# Antibody mutations at the surface of a Bacillota phage portal protein

The starting antibody Fv covered a partly helical surface of a phage portal protein from a Bacillota bacterium, where exposed hydrophobic side chains lay beside acidic residues and accessible loop backbone. All structures and binding effects described here were predicted by computation, and none was measured at the bench.

Target sequence: MIQVAKDDVLKGLKKFKRLAKQDLLASSLTSNPDFWKAQAESRRQKYSELMELVEARGVDLAFETAAAEYAKLPLFDTQENVDPQLRGTQQALEMFFTLLGMGPEQMQFLRTSGTLATDSDGWQAEKAMEV

Starting antibody: VH: QVQLVQSGAEVKKPGSSVKVSCKASGYTFTDHPLHWVRQAPGQGLEWMGIINPRFGRAYYNQRFKGRVTITADESTSTAYMELSSLRSEDTAVYYCARPYGILFGLLYWGQGTLVTVSS VL: DIVMTQTPLSLSVTPGQPASISCRSSQSLSKNSPLSPTHWYLQKPGQSPQLLIYKTSNRASGVPDRFSGSGSGTDFTLKISRVEAEDVGVYYCMQSGLESRTFGQGTKLEIK

A model of the two together, with the target as the first chain:
């Protein structure tokens, strides 16, 4: 049932993690090294978490978990003073959704309509439905 | 023990508005969206829209052409659906419902609210 | 918009016999993405709808194992291996997309 390109998703996440590591190493060459270092590190960590989740639980549950996290991110009305860790997390989640075929309008809709709010994660939400 | 408890039945005249409430309990209200679904007598289910109570943002089925407004009050854990410019074909049972996950089905349903529109 | 078409619209079944309900979407729902799952509901007389099957084939909690779901692409099926008197009601499929939800017209199941 989860034969949706699991290996292709993992391959994509691995590539993004590698690019985030490159950005982390290049952050000192930017006009704002501390910001871009924090942002790149946040992306790298999120890609690792998503890879582990896809490996352990499959693409469907990884999506539900990622989507719940994404929907809970603060709605920044702003172009300034954005926490680089939150920006990195947001970007990593958006790249993951892009691998799954989502466009920008679908991601925006996800931010505003589709919160999975178990205090646990999407895995435990699905288990509650099974029991 | 998630519960969705809706307001009572209403009788309305054409051209007026109705506001149905849905009080949620047994979970953190701002952590889950709420959907509204209606069912005309002897007819099927029709999705009306969804609200994310955390941000107060709603999305609507275009069929209603801006006649529906969905809102939420975090302090009372209550969502509202207001339908304006009522017509006889708006006579229906109106349900609120909560999914378990974003792409999961609608697991928890309110008891329904009959709205009758008659001249 | 996605249209979900159910067949048959009415079904009369002798208790103990199998039943099968089909739901067809106007567009492929899972072609390249897990983002358009299909669910099934039962509405018993005088009650709110209840979730039977989510994401094509997963039974909701408390749903007997005589209910099963399958399908992919445009074609989805709900099967009841042995119909019982308590299964009477109207069955709905529903597509869940990120932006919209669409119900089928319903299939009324009656006991012969």
């Amino acid at each position: 049932m989860i034969q949706v390109a699991k290996d292709d998703v993992l391959k994509g996440l691995k590539k993004f993690k590698r690019l985030a590591k490159q950005d982390l190493l290049a952050s000192s060459l930017t006009s704002n090294p501390d910001f871009w270092k924090a942002q790149a590190e946040s992306r790298r960590q999120k890609y690792s978490e998503l890879m582990e989740l896809v490996e352990a639980r499959g693409v469907d549950l990884a999506f539900e978990t990622a989507a719940a996290e994404y929907a809970k991110l603060p709605l920044f009305d702003t172009q300034e003073n954005v926490d680089p860790q939150l920006r990195g997390t947001q970007q990593a989640l958006e790249m993951f959704f892009t691998l799954l075929g989502m466009g920008p309008e679908q991601m925006q809709f996800l931010r505003t309509s589709g919160t999975l709010a178990t205090d646990s994660d999407g895995w435990q939400a699905e288990k509650a439905m099974e029991v | 023990q998630v519960q969705l408890v809706q307001s009572g039945a209403e009788v309305k005249k054409p051209g007026s508005s109705v506001k149905v409430s849905c009080k949620a309990s047994g979970y953190t209200f701002t952590d889950h969206p709420l959907h509204w679904v209606r069912q005309a007598p002897g007819q099927g289910l029709e999705w009306m829209g969804i609200i994310n109570p955390r941000f107060g943002r709603a999305y609507y089925n275009q069929r209603f052409k801006g006649r529906v407004t969905i809102t939420a009050d975090e302090s009372t854990s209550t969502a509202y659906m207001e339908l304006s410019s009522l017509r006889s074909e708006d006579t229906a049972v109106y349900y609120c419902a909560r999914p378990y996950g974003i792409l999961f089905g609608l697991l928890y349903w309110g008891q329904g609210t009959l709205v009758t529109v008659s001249s | 918009d996605i249209v979900m078409t159910q067949t048959p619209l009415s079904l009369s079944v002798t208790p103990g016999q199998p039943a099968s309900i089909s739901c067809r979407s106007s567009q492929s729902l899972s072609k390249n993405s897990p983002l358009s799952p299909t669910h099934w509901y039962l509405q018993k007389p005088g009650q709110s709808p209840q979730l039977l099957i989510y994401k094509t084939s997963n039974r909701a909690s408390g749903v007997p194992d005589r209910f099963s779901g399958s399908g992919s692409g445009t074609d989805f099926t709900l099967k009841i291996s042995r119909v019982e008197a308590e299964d009477v009601g109207v069955y709905y499929c529903m597509q869940s997309g990120l932006e919209s939800r669409t119900f089928g017209q319903g299939t009324k199941l009656e006991i012969k």

The prefixes H: and L: mark the antibody's heavy and light chains, and unprefixed residues belong to the target. Numbering is sequential along each chain.

Initially, CDR-H3 lay across Phe63, Glu64 and Met129, CDR-H2 reached Lys72 and Thr112, and CDR-H1 rested along Ser113 to Ala117. The light chain covered Met102 and Phe109. Each mutant was made from, and compared with, the current lead, meaning the best design up to that point.

## 1. Mutations at H:100, H:102 and L:101

Combining H:Tyr100 to Lys, H:Ile102 to Lys and L:Arg101 to Leu was predicted to diminish binding. H:Tyr100 had rested on Ala125 and Met129, H:Ile102 had nestled among Ala67, Leu110, Gly114 and Thr115, and L:Arg101 had grazed Phe109. The mutant could not be placed reliably. A charge in the isoleucine's largely nonpolar surroundings may have been costly, but this was not tested alone.

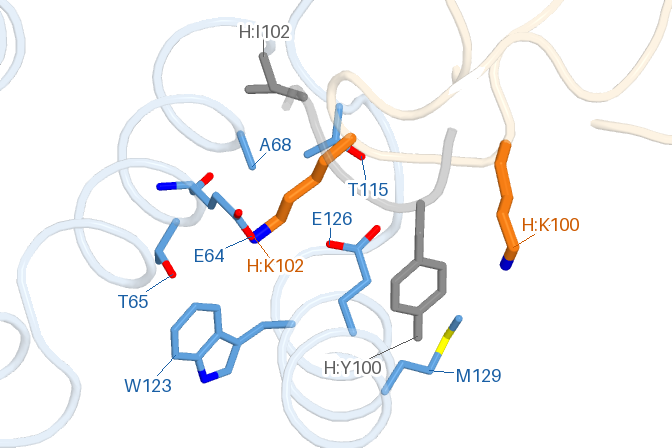
H:Ile102 to Lys and H:Tyr100 to Lys, with old side chains gray, new ones orange, and target residues including Glu64, Thr115 and Met129 blue. Dashes in these pictures mark polar contacts in a single prediction; the description keeps to bonds found in a majority of the models.

## 2. Mutations at H:52, H:57 and H:100

Predicted binding diminished with H:Asn52 to Arg, H:Arg57 to Tyr and H:Tyr100 to Arg. H:Asn52 had hydrogen-bonded to the backbone of Thr112, a residue that H:Arg57 also touched. A long arginine might not reproduce that short-range bond, although the new contacts remained uncertain.

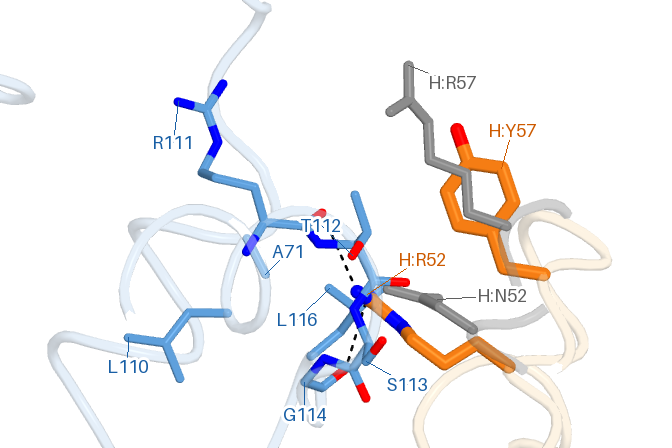
H:Asn52 to Arg and H:Arg57 to Tyr, with Arg111, Thr112 and Ser113.

## 3. Mutations at H:33, H:103 and L:61

H:Pro33 to Trp, H:Leu103 to His and L:Ser61 to Val together diminished computed binding. The proline had sat against Ser113 and Thr115, the leucine had covered Phe63, and the serine had shared a backbone hydrogen bond with Met129. No dependable arrangement emerged, so crowding by tryptophan and poorer nonpolar contact by histidine were only possible explanations.

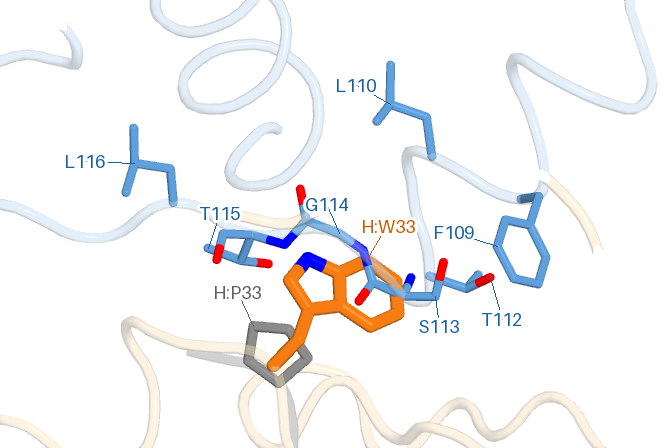
H:Pro33 to Trp, laid onto the earlier design's pose, with Thr112, Ser113 and Thr115.

## 4. Mutations at H:57, H:100 and H:102

The mutant carrying H:Arg57 to Gln, H:Tyr100 to Leu and H:Ile102 to Phe had diminished predicted binding. Its position on the target was unresolved. Phenylalanine preserved hydrophobicity but may have fitted the isoleucine's niche near Leu110 poorly. Disturbed contacts with Thr112 or Met129 could also have contributed.

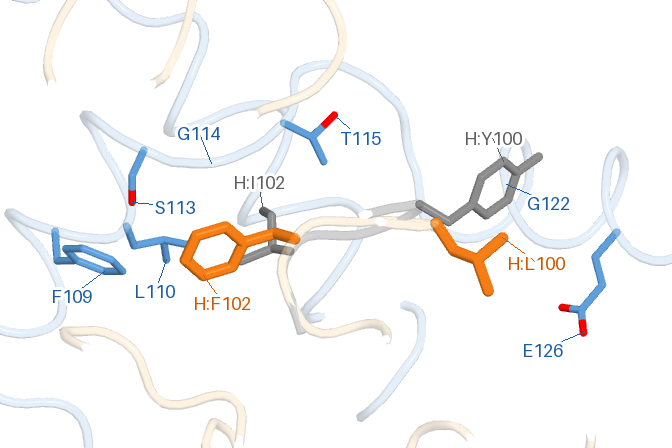
H:Ile102 to Phe and H:Tyr100 to Leu, with Leu110, Gly114 and Thr115.

## 5. Mutation at H:32

On its own, H:His32 to Tyr was predicted to diminish binding. The histidine had leaned on Ala117, whereas the tyrosine's contacts could not be assigned with confidence. The larger ring may have been hard to accommodate beside this target loop.

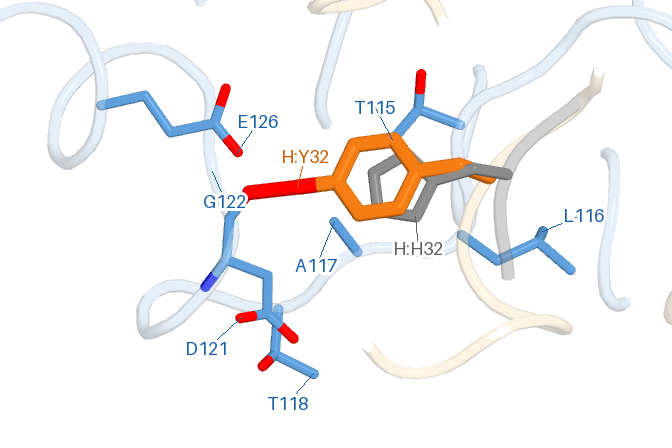
H:His32 to Tyr, with Thr115, Leu116 and Ala117.

## 6. Mutations at H:32, H:55 and H:100

Joining H:His32 to Tyr with H:Phe55 to Tyr and H:Tyr100 to Arg diminished modelled binding. H:Phe55 had only brushed Ala71, Leu73 and Arg111, and the mutant gave no trustworthy complex. Because the H:32 mutation was unfavorable alone, the result said little about the other two.

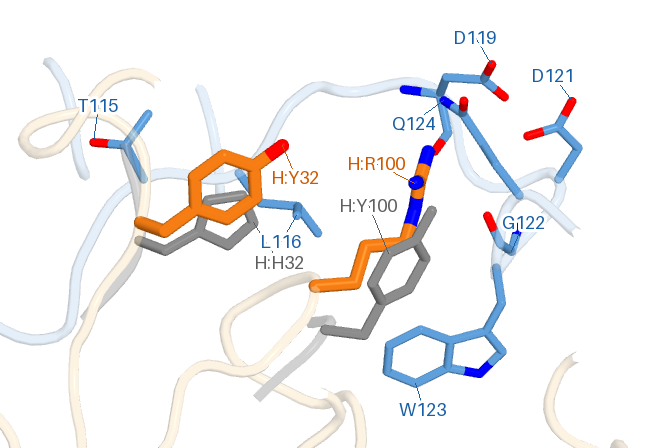
H:Tyr100 to Arg and H:His32 to Tyr, with Thr115, Asp119, Asp121 and Trp123.

## 7. Mutations at H:101, H:103 and H:107

Binding was expected to diminish after H:Gly101 to Asp, H:Leu103 to Ile and H:Leu107 to Val, so the starting antibody remained the current lead. The glycine had lain near Glu64 and Leu116, while the leucines had met Phe63 and Met129, respectively. Glu64 might have repelled the aspartate, but the new geometry was too uncertain to tell.

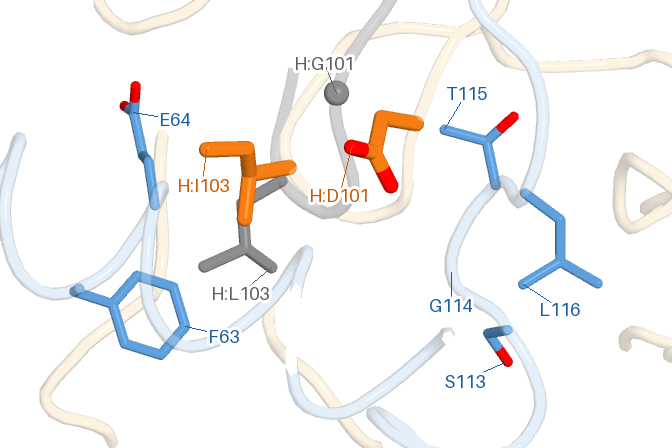
H:Leu103 to Ile and H:Gly101 to Asp, with Phe63, Glu64 and Leu116.

## 8. Mutation at H:54

H:Arg54 to Tyr was predicted to boost binding, and this mutant became the current lead. The tyrosine gave up arginine's hydrogen bond to the Lys72 backbone, but stayed against that residue and also reached Leu116. Elsewhere, H:Phe55 settled against Lys72, and H:Leu103 gained Ile2 and Asp60. An uncharged ring plausibly suited the lysine's hydrocarbon stem better than another positive side chain did.

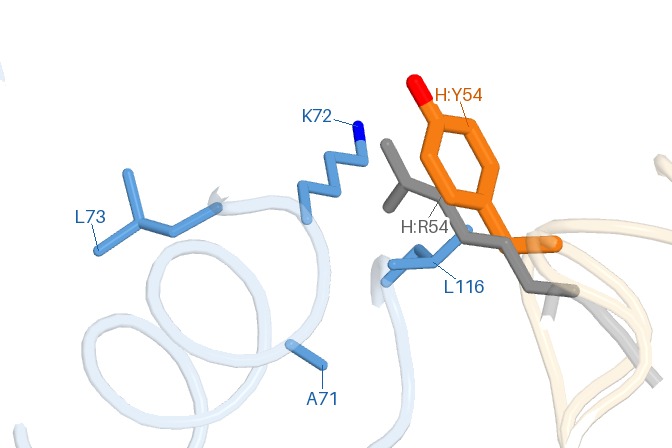
H:Arg54 to Tyr, with Lys72, Leu73 and Leu116.

## 9. Mutation at L:61

L:Ser61 to Arg left predicted binding essentially unchanged and was not retained. In the current lead, the serine had no persistent target contact. Arginine reached Ala128 and Glu130, and H:Tyr100 gained a hydrogen bond to the Ala125 backbone. These gains may have been offset, since H:Asp31 lost its backbone bond with Ala117 and H:Phe104 parted from Trp123.

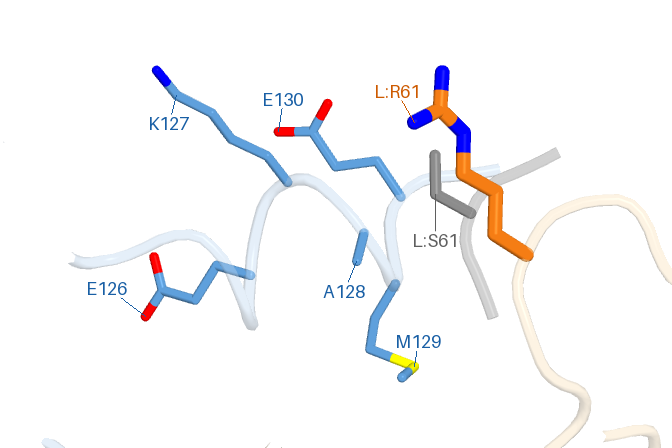
L:Ser61 to Arg, with Ala128, Met129 and Glu130.

## 10. Mutations at H:55, H:58 and H:100

Together, H:Phe55 to Tyr, H:Ala58 to Thr and H:Tyr100 to Lys boosted computed binding, and all were carried forward. H:Tyr55 hydrogen-bonded to the Lys72 backbone and extended the ring's contact to Leu73 and Pro74. H:58 still only skimmed Thr112, and H:100 touched Trp123 both before and after.

Salt bridges formed between H:Asp31 and Lys72 and between H:Arg98 and Asp119, and H:Asn52 bonded to the Thr112 backbone. Meanwhile, H:Asp31 released Ala117 and H:Tyr54 released Leu116. A ring able to donate a hydrogen bond probably suited the Lys72 loop, although its contribution was not isolated.

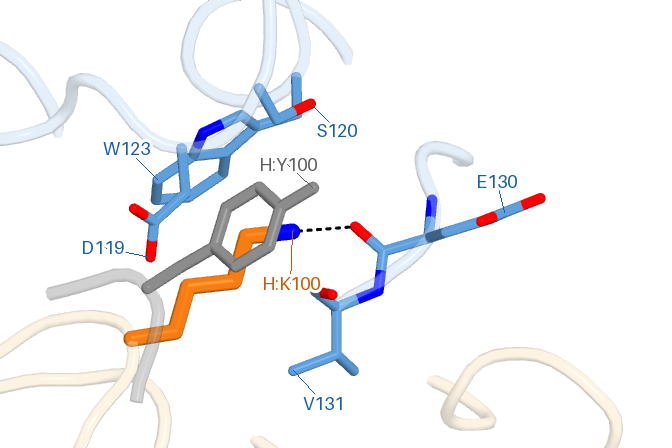
H:Tyr100 to Lys, with Asp119, Trp123 and Glu130.

## 11. Mutations at H:55, H:59 and H:100

H:Tyr55 to Trp, H:Tyr59 to Leu and the reversion H:Lys100 to Tyr were jointly predicted to boost binding, making this mutant the current lead. Tryptophan kept the contact from Lys72 to Pro74 and hydrogen-bonded to the backbone of Leu73 as well as Lys72. Leucine held Phe109 and added Thr112, while the restored tyrosine exchanged Trp123 for Ala117 and Ala125.

Among other shifts, H:Phe104 gained Leu61, H:Arg57 lost a bond to the Leu73 backbone, and the Asp119 salt bridge disappeared. A closer fit of CDR-H2 may have helped, but no single mutation could be credited.

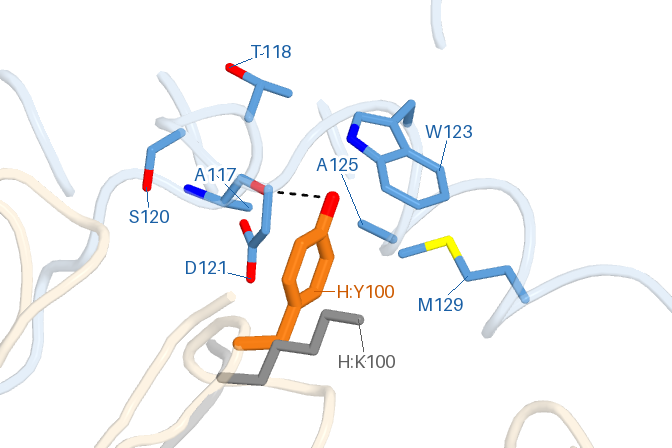
H:Lys100 to Tyr, with Ala117, Trp123 and Ala125.

## 12. Mutation at H:54

Changing H:Tyr54 to Ile diminished predicted binding. Both side chains lay against Lys72, and the only contact lost was between H:Pro33 and Ser113. The local contacts did not explain the result, although tyrosine's advantage over both arginine and isoleucine suggested a preference for a flat ring.

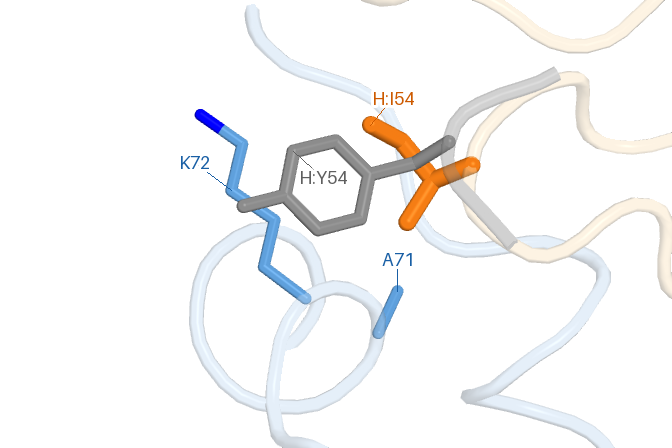
H:Tyr54 to Ile, with Ala71 and Lys72.

## 13. Mutation at H:103

H:Leu103 to Arg was predicted to diminish binding sharply. Arginine preserved contact with Asp60, Phe63 and Glu64, exchanged Ile2 for Met1, and formed a salt bridge with Asp60. Elsewhere, the bridge from H:Asp31 to Lys72 broke, H:Ile50 replaced H:Pro33 against Ser113, and H:Trp55 switched a backbone partner from Leu73 to Ala71. The new ion pair may not have repaid the cost of stripping water from a charge beside Phe63.

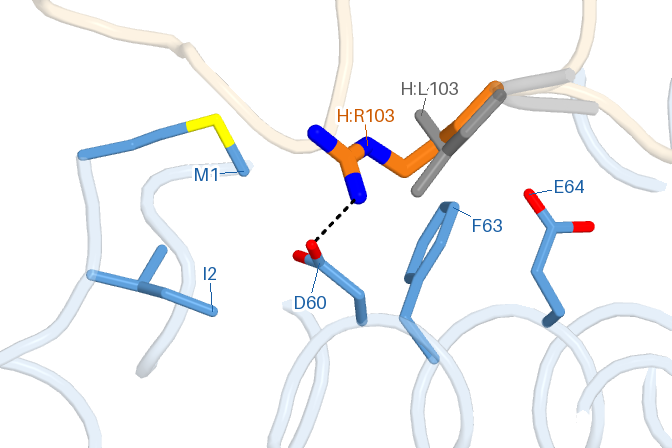
H:Leu103 to Arg, with Met1, Ile2, Asp60, Phe63 and Glu64.

## 14. Mutations at H:32, H:52 and H:55

With H:His32 to Tyr, H:Asn52 to Ser and H:Trp55 to Phe, modelled binding diminished. Tyrosine touched Thr115 and Ala117 but lacked histidine's hydrogen bonds to Thr115 and Leu116. Serine stayed beside Thr112 without asparagine's bonds to the Thr112 and Gly114 backbone. Phenylalanine let go of the Lys72 loop and only grazed Ala71 and Arg111, while H:Asp31 and H:Tyr54 also lost Lys72. The combined loss of hydrogen bonds was a likely cause.

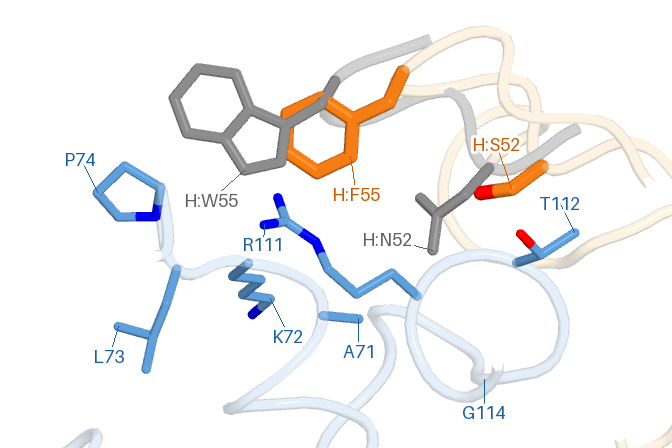
H:Trp55 to Phe and H:Asn52 to Ser, with Lys72, Leu73, Thr112 and Gly114.

## 15. Mutations at H:50, H:100 and H:101

Introducing H:Ile50 to His, H:Tyr100 to His and H:Gly101 to His greatly diminished predicted binding. The isoleucine had met Thr112, the tyrosine had covered Ala117 and Ala125, and the glycine had lain lightly against Glu64, Thr115 and Ala117. A ring in place of glycine may have crowded the interface, but no reliable bound structure was obtained to support this.

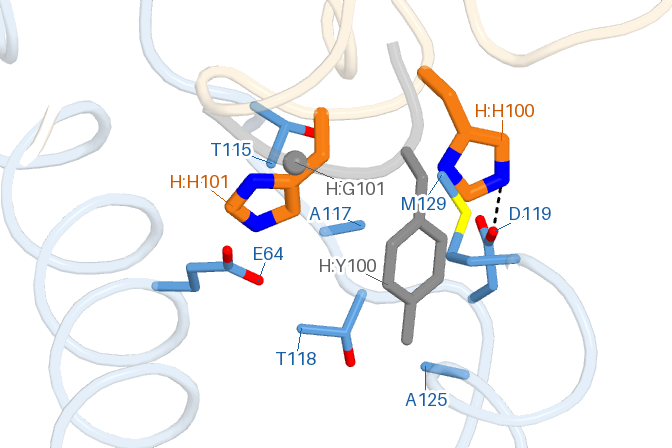
H:Tyr100 to His and H:Gly101 to His, with Glu64, Thr115, Ala117 and Ala125.

## The final design and the target's preferences

Mutant 11 was the best overall. Relative to the start, it carried H:Arg54 to Tyr, H:Phe55 to Trp, H:Ala58 to Thr and H:Tyr59 to Leu, all in CDR-H2. Together these were predicted to boost binding greatly, with moderate confidence in the modelled interface.

Final antibody: VH: QVQLVQSGAEVKKPGSSVKVSCKASGYTFTDHPLHWVRQAPGQGLEWMGIINPYWGRTLYNQRFKGRVTITADESTSTAYMELSSLRSEDTAVYYCARPYGILFGLLYWGQGTLVTVSS VL: DIVMTQTPLSLSVTPGQPASISCRSSQSLSKNSPLSPTHWYLQKPGQSPQLLIYKTSNRASGVPDRFSGSGSGTDFTLKISRVEAEDVGVYYCMQSGLESRTFGQGTKLEIK

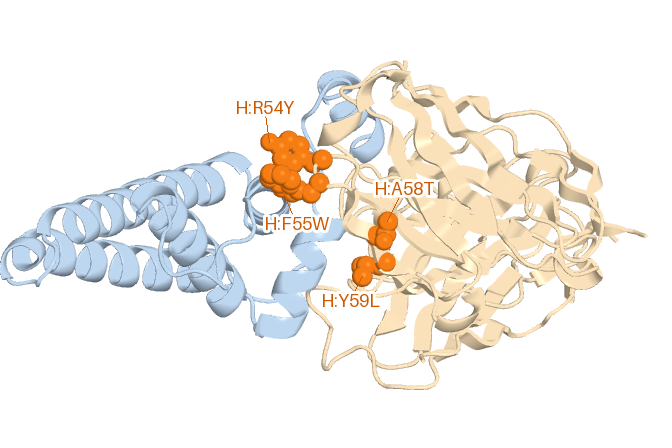
The whole final complex, with the target pale blue, the antibody pale orange, and side chains that differ from the start as orange spheres.

The predictions favored aromatic residues against the loop from Lys72 to Pro74: tyrosine at H:54 and a hydrogen-bonding ring at H:55, with H:Asp31 pairing with the lysine. Along Thr112 to Leu116, they favored keeping compact H:Pro33 and the polar side chains of H:His32 and H:Asn52. Hydrophobic H:Ile102, H:Leu103 and H:Phe104 carried the contact around Phe63 and Glu64, while leucines at H:59 and L:98 covered Phe109.

The predictions argued most directly against arginine at H:103, even with a salt bridge, and against tyrosine at H:32 or isoleucine at H:54. Replacing H:Pro33, H:Asn52, H:Gly101 or H:Ile102 also appeared unfavorable, although these were changed only alongside other positions. Added contact at L:61 brought no clear benefit. Overall, the favored binder kept its hydrophobic CDR-H3 tip and used CDR-H2 rings to cover and hydrogen-bond to the target's exposed backbone.